The nanobody in this study covers a mostly helical surface on a toxin from Alphaproteobacteria. Leucine, isoleucine and methionine side chains lie there among charged and polar ones, many of them acidic, and a short stretch of strand adjoins the helices. The target sequence may represent a single domain of the toxin.

Target: MGQFRLTLQAEGDLDRIGAYTLEKWGMDQAIRYLTELDQTFAALAQTTALGKDRTDLRPGLISCSCNRHMIFFRRSGQGDVEILRILHERMDFDRHL

Starting nanobody: EVQLVESGGGLVQPGGSLTLSCAASGFTFSTAFMAWYRQAPGKKRELVAGILDDYITLYMDSVKGRFTISRDNAKNSVYLQMNSLRAEDTAVYYCAATRFDFSRGGTLYYYWGQGTLVTVSS

Backbone model:
Amino acid sequence: MGQFRLTLQAEGDLDRIGAYTLEKWGMDQAIRYLTELDQTFAALAQTTALGKDRTDLRPGLISCSCNRHMIFFRRSGQGDVEILRILHERMDFDRHL
Amino acid sequence: EVQLVESGGGLVQPGGSLTLSCAASGFTFSTAFMAWYRQAPGKKRELVAGILDDYITLYMDSVKGRFTISRDNAKNSVYLQMNSLRAEDTAVYYCAATRFDFSRGGTLYYYWGQGTLVTVSS
């Protein structure tokens, strides 16, 4: 079973998502949303069956959706997952990767 | 039974620092969303900071850059480092834990400590 980690950029994405969700929809929704993202990160580290190849955007890039966001990540040769970005589904991914 | 025990409150001067600690028991700590709330006299209890895992944090705007939440899963403890304290930070600070029950439609359950008083004054 692999582990996951977030880049500093992905941590910043989470900070913005958490702050927005808290402000817009309140504490309960922010906790639910962040927990679902965290659970998705853990699931990505547990199986290679999840994720869509996004070499069209960047070499070795993989994506997985979670609610209204797209998680961009890569896998190491040992199965570990590095979360690179977490972008809203309506964003222009190429401009923000 | 769920228990949350805060410590570290006290009287400090403006610009000073305090570290709050919360020892937790009676639930699976490592997967819980842990938070610090505060309640000043005549005000509603409000979120100060929250943490899920080591990477997922929330802060209210007025404390960003001054307060840091952290956790130690081996000690079942959560901490709030408070720097550059201001008079408006005076409040009773509460440790809180939130647990999801996905078998019941994702219901959130909140557990609260008894609180620790932080007074910031000259």
């Amino acid at each position: 079973m692999g582990q996951f980690r977030l880049t500093l950029q992905a941590e910043g994405d989470l900070d913005r998502i958490g702050a927005y969700t808290l402000e817009k929809w309140g504490m309960d929704q922010a906790i639910r949303y962040l927990t679902e993202l965290d659970q998705t990160f853990a699931a990505l580290a547990q199986t290679t069956a999840l994720g869509k190849d996004r070499t069209d955007l960047r070499p070795g890039l993989i994506s997985c959706s979670c609610n209204r966001h797209m998680i961009f990540f890569r896998r190491s040769g040992q199965g570990d997952v590095e979360i690179l970005r977490i972008l809203h589904e309506r964003m222009d991914f190429d401009r923000h990767l | 039974e769920v228990q949350l025990v805060e410590s570290g409150g006290g009287l400090v001067q403006p610009g000073g620092s305090l570290t709050l600690s919360c020892a937790a028991s009676g639930f699976t700590f490592s997967t819980a969303f842990m938070a610090w709330y505060r309640q000043a006299p005549g005000k509603k209890r409000e979120l100060v900071a929250g943490i899920l895992d080591d990477y997922i944090t929330l802060y209210m705007d007025s404390v960003k850059g001054r307060f840091t939440i952290s956790r130690d899963n081996a000690k079942n403890s959560v901490y709030l480092q408070m720097n550059s304290l201001r008079a408006e930070d005076t409040a009773v600070y509460y440790c809180a834990a939130t647990r999801f029950d996905f078998s019941r439609g994702g219901t959130l359950y909140y557990y609260w400590g008894q609180g620790t008083l932080v007074t910031v004054s000259s």

Every effect on binding described here, like every structure, is predicted by computation and has not been measured. Residues are numbered sequentially along each chain, without an antibody numbering scheme. Each mutant carries one edit to the nanobody and is compared with the baseline, the best design up to that point. An edit is carried forward only if it improves on that baseline.

## Mutant 1: Leu58Thr

The framework edit Leu58Thr reduces predicted binding. Leucine lies against the target's Gly18 and Leu34, and the shorter, more polar threonine may be unable to cover this patch. The mutant cannot be placed on the target with confidence, however, so its contacts are unknown.

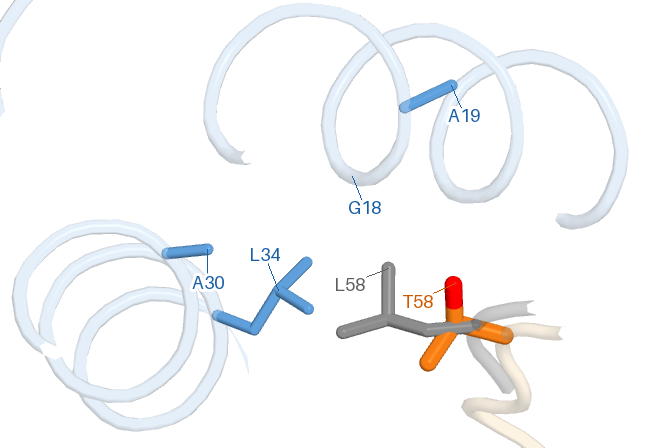
Leu58Thr near target Gly18 and Leu34, with the old side chain in gray, the new one in orange and target residues in blue. Dashes in these pictures mark polar contacts in a single prediction; the description keeps to bonds found in a majority of the models.

## Mutant 2: Leu108Asn

With Leu108Asn in CDR3, predicted binding is essentially unchanged. Leucine rests on the target's Asp28 and Arg32, whereas asparagine forms a hydrogen bond to the Asp28 backbone. The binder's Tyr110 also loses its packing against Asp28. The new bond may roughly repay the lost packing, and the baseline keeps leucine.

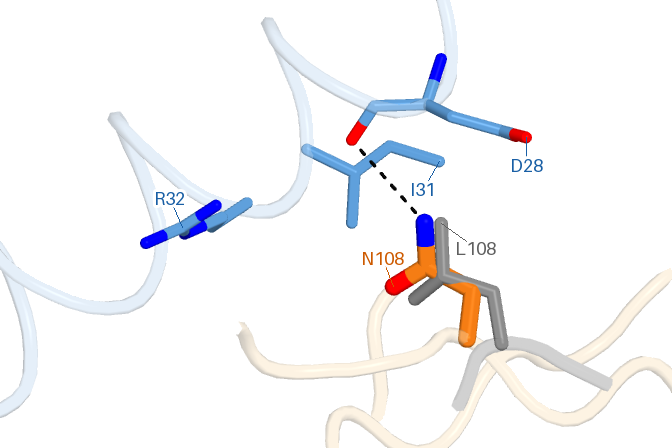
Leu108Asn beside target Asp28, Ile31 and Arg32.

## Mutant 3: Gly106Asp

Gly106Asp, also in CDR3, leaves predicted binding about the same. Both residues hydrogen-bond to the target's Arg32 through their backbone, an interaction that needs no side chain. The added carboxylate forms no salt bridge with the arginine, which may be why it brings no benefit. Glycine stays.

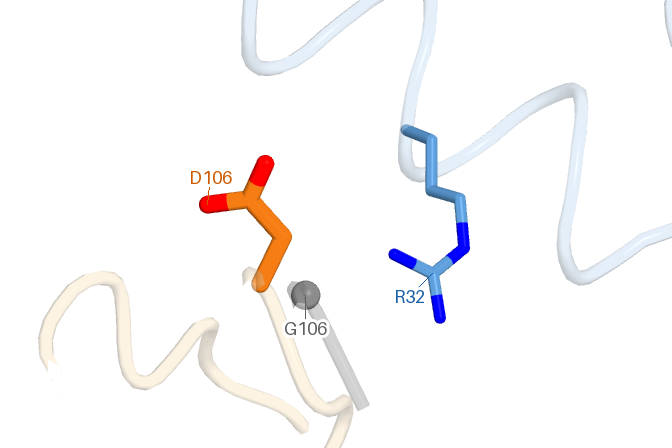
Gly106Asp next to target Arg32.

## Mutant 4: Asp53Thr

In CDR2, Asp53Thr greatly improves predicted binding. Aspartate holds a negative charge close to the target's Asp38, while the neutral threonine only grazes that residue. Relief of repulsion is the likely explanation. The binder also gains packing elsewhere, with Tyr55 against Asp38 and Phe102 against target Thr35. This mutant becomes the baseline.

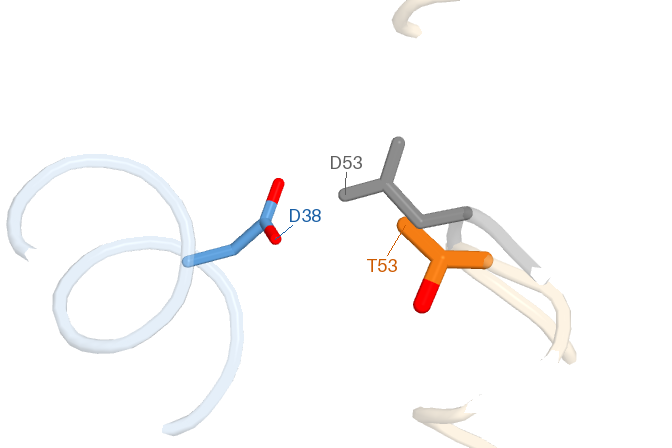
Asp53Thr next to target Asp38.

## Mutant 5: Arg99Glu

Predicted binding is improved by the CDR3 edit Arg99Glu. Neither residue keeps a steady contact with the target, so the contacts do not explain the gain. The charge reversal might act on the shape of the loop, but that is conjecture. Glu99 joins Thr53 in the baseline.

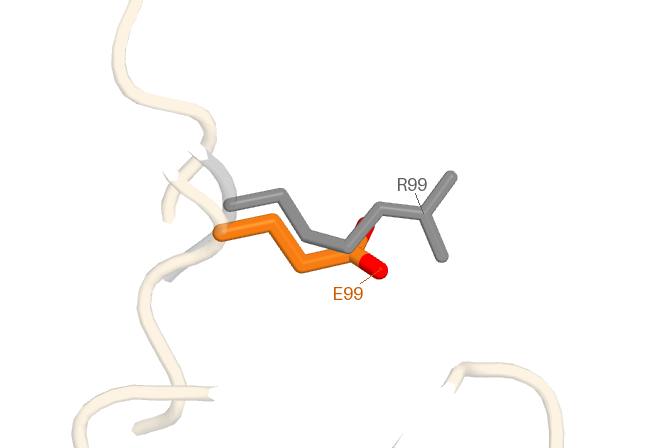
Arg99Glu, with no target residue near enough to be shown.

## Mutant 6: Leu52Gln

Leu52Gln in CDR2 sharply reduces predicted binding. The baseline leucine packs against the target's Thr35, but glutamine makes only glancing contact with Thr35 and Asp38. A flexible, polar side chain probably fits less snugly here, and its amide gains no hydrogen bond to the target in return.

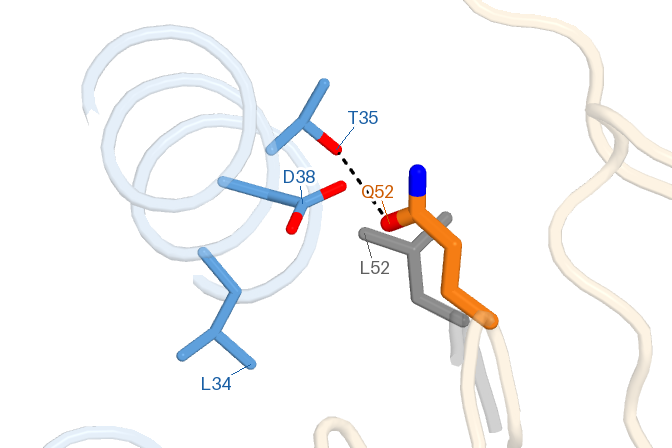
Leu52Gln beside target Leu34, Thr35 and Asp38.

## Mutant 7: Phe33Tyr

The CDR1 edit Phe33Tyr causes a large reduction in predicted binding. Both rings lie on the target's Met27 and Ile31, so the local contacts do not account for it. One possibility is that the added hydroxyl is costly to bury in nonpolar surroundings. The binder's Tyr55 also exchanges packing on target Asp38 for Leu14, suggesting a shift across the interface.

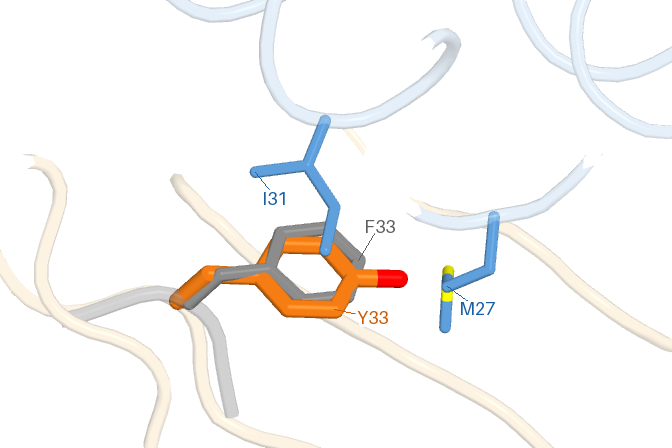
Phe33Tyr beside target Met27 and Ile31.

## Mutant 8: Tyr55Lys

With Tyr55Lys in CDR2, predicted binding is greatly reduced. Tyrosine nestles among the target's Phe4, Leu6, Glu11, Asp38 and Phe41 and hydrogen-bonds to Asp38. Lysine retains only Leu6 and Glu11, forming a salt bridge with the latter. That ion pair appears to be a poor exchange for a broad aromatic surface and a well-placed hydrogen bond.

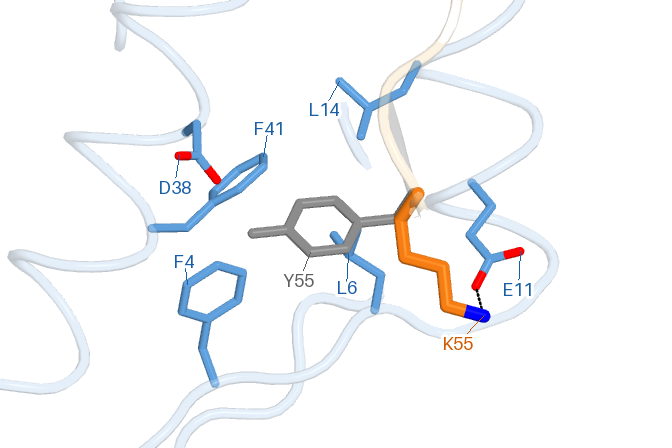
Tyr55Lys among target Phe4, Leu6, Glu11, Asp38 and Phe41.

## Mutant 9: Leu52Ile

Leu52Ile reduces predicted binding by a wide margin. Leucine touches the target's Thr35, while its isomer meets Leu34 instead. The binder's Tyr55 trades target Glu11 for Leu14, and its Tyr110 stops packing against target Asp28. Isoleucine is similarly hydrophobic but branches nearer the backbone, so, taken with the glutamine mutant, this result suggests that leucine's particular shape matters.

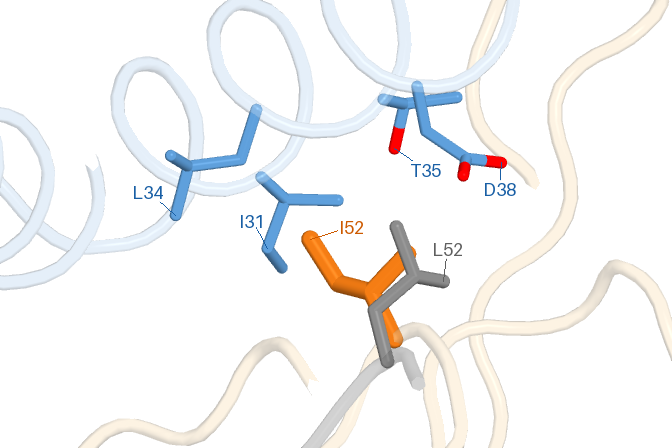
Leu52Ile near target Ile31, Leu34, Thr35 and Asp38.

## Mutant 10: Leu58Trp

Predicted binding is strongly reduced by Leu58Trp. In this baseline, leucine contacts the target's Gly18, Met27 and Leu34. Tryptophan gives up Met27, reaches Leu22 and adds a hydrogen bond to the Gly18 backbone. Nearby, the binder gains contacts with target Leu14 and Leu34, but its Tyr55 and Ile56 both lose packing on Asp38. The bulky ring plausibly makes room for itself by displacing CDR2.

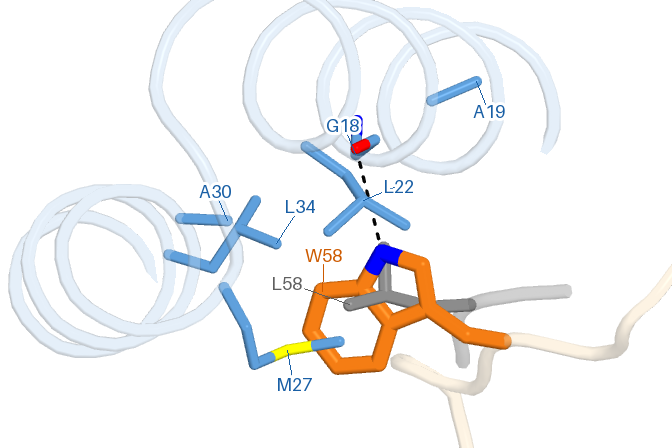
Leu58Trp among target Gly18, Leu22, Met27 and Leu34.

## Mutant 11: Ile56Tyr

The CDR2 edit Ile56Tyr greatly reduces predicted binding. Isoleucine spans the target's Leu14, Leu34 and Asp38. Tyrosine keeps the leucines but leaves Asp38 for Gly18. The binder's Leu58 loses its hold on Gly18 and Leu34, and its Leu52 moves from target Thr35 to Leu34. The larger ring seems to intrude on space that a neighbor already fills well.

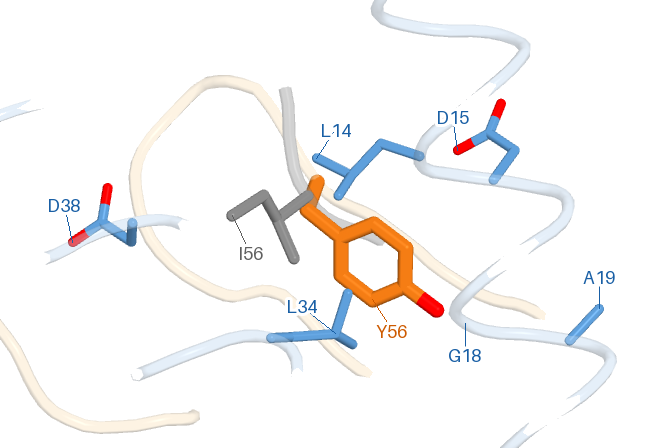
Ile56Tyr among target Leu14, Gly18, Leu34 and Asp38.

## Mutant 12: Ile56Val

With Ile56Val, predicted binding is much reduced. Valine, smaller by one methylene group, still touches the target's Leu34 but no longer reaches Leu14 or Asp38. Since a larger and a smaller residue both fare badly, the site probably demands a close match in size.

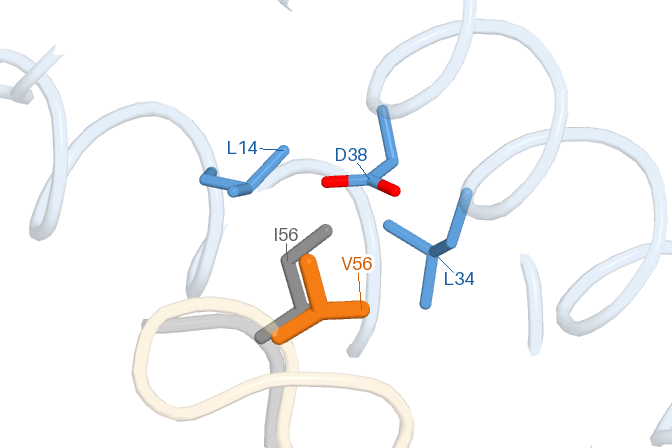
Ile56Val beside target Leu14, Leu34 and Asp38.

## Mutant 13: Tyr110Leu

Tyr110Leu in CDR3 brings a steep reduction in predicted binding. Tyrosine packs against the target's Asp28 and hydrogen-bonds to it, whereas leucine has no lasting target contact. The binder's Thr98 also parts from target Ile31. The penalty may arise from the way leucine disturbs the surrounding loop, so it need not reflect the worth of the tyrosine's own contacts.

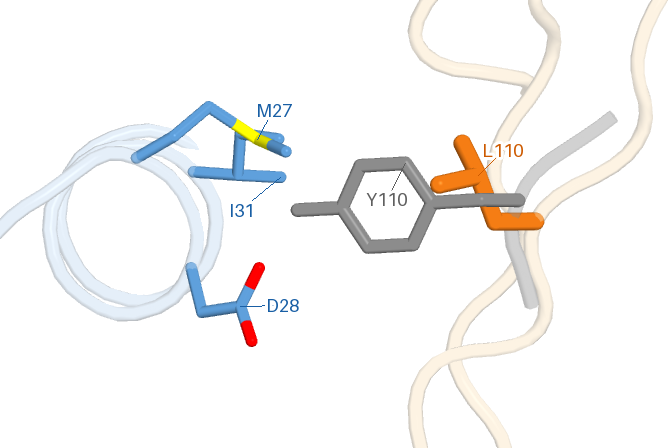
Tyr110Leu near target Met27, Asp28 and Ile31.

## Mutant 14: Thr53Lys

Predicted binding is reduced by Thr53Lys. Where threonine only brushes the target's Asp38, lysine packs against it and forms a salt bridge. Yet the binder's Ile56 loses Asp38, and its Tyr55 exchanges target Glu11 for Leu14. The attraction may be too small to pay for ordering a long side chain and unsettling its neighbors.

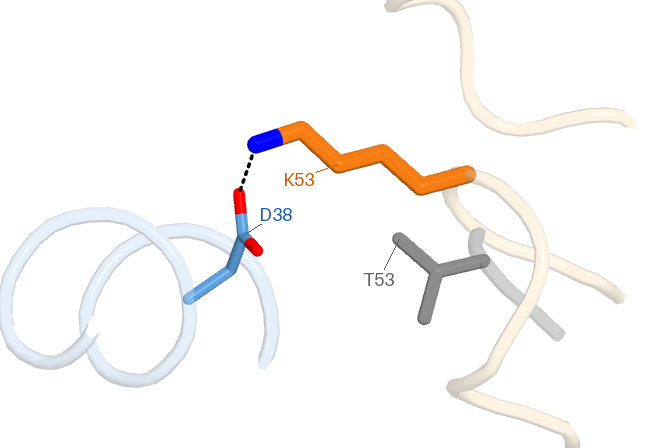
Thr53Lys next to target Asp38.

## Mutant 15: Thr53His

Thr53His reduces predicted binding. Histidine replaces threonine's faint contact with a hydrogen bond to the target's Asp38, while the binder's Leu52 loses its packing on target Thr35. Across the residues tried, position 53 seems best served by a small, neutral side chain that neither repels Asp38 nor crowds the loop.

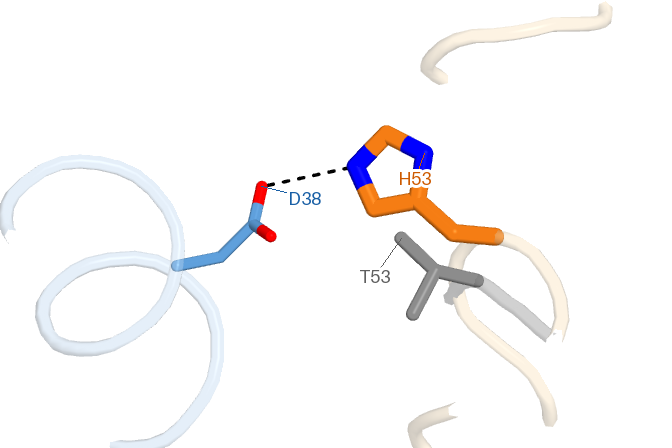
Thr53His next to target Asp38.

## Mutant 16: Thr98Trp

In CDR3, Thr98Trp strongly reduces predicted binding. Threonine rests on the target's Ile31, and tryptophan extends that contact to Met27. At the same time, the binder's Tyr55 ceases to pack on target Asp38. Although the indole suits a nonpolar patch chemically, its bulk may alter how the whole nanobody sits.

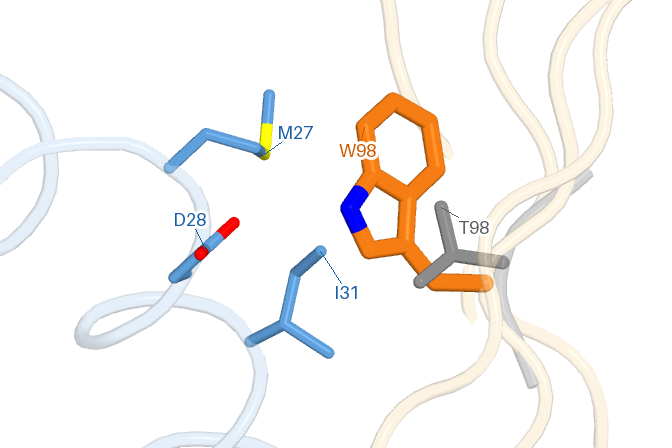
Thr98Trp near target Met27, Asp28 and Ile31.

## Mutant 17: Leu58His

With Leu58His, predicted binding is sharply reduced. Histidine touches only the target's Leu22, abandoning leucine's contacts with Gly18, Met27 and Leu34. Despite some new packing in CDR2, the binder's Leu47, Ile56 and Tyr110 lose packing on target Met27, Asp38 and Asp28, respectively. Together with threonine and tryptophan, histidine points to a preference for a medium-sized aliphatic side chain here.

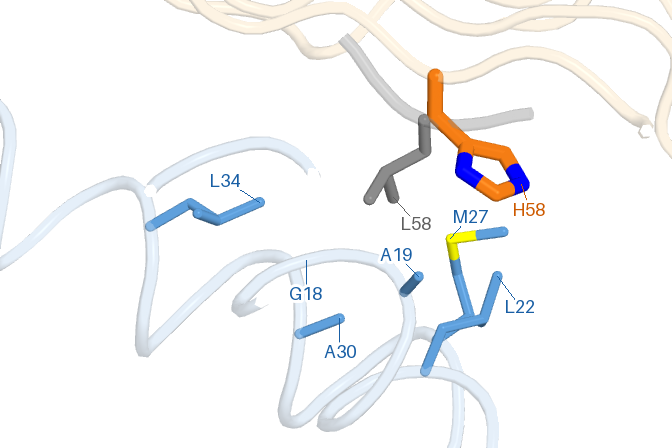
Leu58His among target Gly18, Leu22, Met27 and Leu34.

## Mutant 18: Phe100Val

The CDR3 edit Phe100Val improves predicted binding. Phenylalanine lies against the target's Arg32 and Thr35. Valine keeps only Thr35, but the binder's Phe102 now reaches target Glu36. The smaller side chain may let the loop settle more comfortably along the helix. Val100 is carried into the baseline.

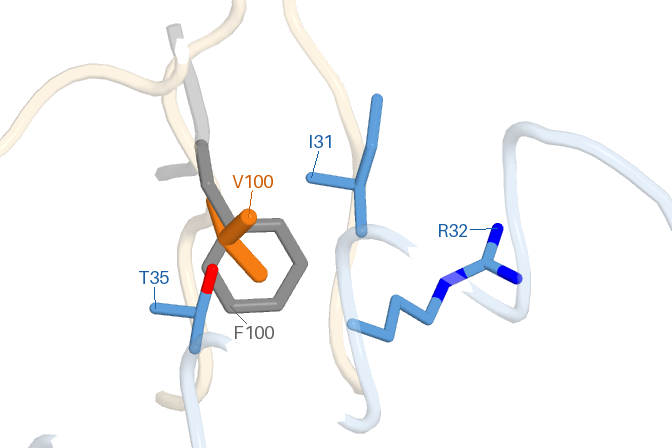
Phe100Val beside target Ile31, Arg32 and Thr35.

## Mutant 19: Tyr110Ser

Tyr110Ser leaves predicted binding practically unchanged. Serine makes no steady target contact, so the hydrogen bond and packing between tyrosine and the target's Asp28 appear dispensable in this baseline. Unlike leucine, serine costs no contact elsewhere, which may explain the contrast. The comparison is imperfect, because only the serine mutant contains Val100. Tyrosine is retained.

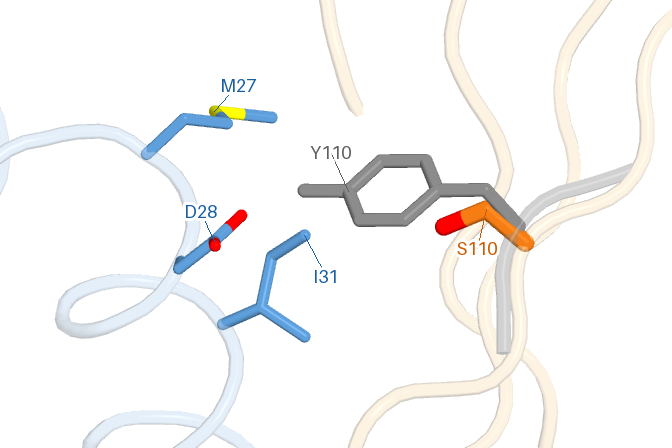
Tyr110Ser near target Met27, Asp28 and Ile31.

## What the target wants from a binder

The best design of the series carries Asp53Thr, Arg99Glu and Phe100Val. Its predicted binding is greatly improved over that of the starting nanobody, and its interface is modelled with confidence.

Final nanobody: EVQLVESGGGLVQPGGSLTLSCAASGFTFSTAFMAWYRQAPGKKRELVAGILTDYITLYMDSVKGRFTISRDNAKNSVYLQMNSLRAEDTAVYYCAATEVDFSRGGTLYYYWGQGTLVTVSS

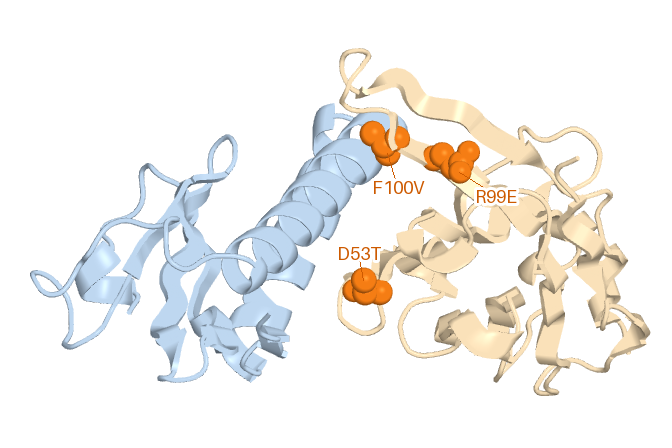
The final complex, with the target in pale blue, the binder in pale orange and the side chains that differ from the start as orange spheres.

The predictions favor a closely fitted, largely hydrophobic interface centered on CDR2 and the adjoining framework. Binder position 55 prefers tyrosine, which packs among the target's Phe4, Leu6, Glu11, Leu14 and Phe41 and hydrogen-bonds to Asp38. Leucine at 52, isoleucine at 56 and leucine at 58 supply the aliphatic shapes that cover the target from Leu14 and Gly18 across to Leu34, Thr35 and Asp38. In CDR1, position 33 prefers phenylalanine, without a hydroxyl, over target Met27 and Ile31.

Around this core, the predictions favor a small, neutral residue at binder position 53, valine over phenylalanine at 100 and, for reasons the contacts do not reveal, glutamate over arginine at 99. Other CDR3 positions allow some latitude: 106 accepts aspartate, 108 accepts asparagine, and 110 accepts serine, although leucine fares badly there.

The features to avoid are a negative charge beside the target's Asp38, large rings at binder positions 56, 58 and 98, and changes that shorten, rebranch or add polarity to the core side chains. A new salt bridge or hydrogen bond to the target does not improve predicted binding in any of these substitutions, each of which also gives up some existing packing. On this surface, the predictions favor preserving the fit first.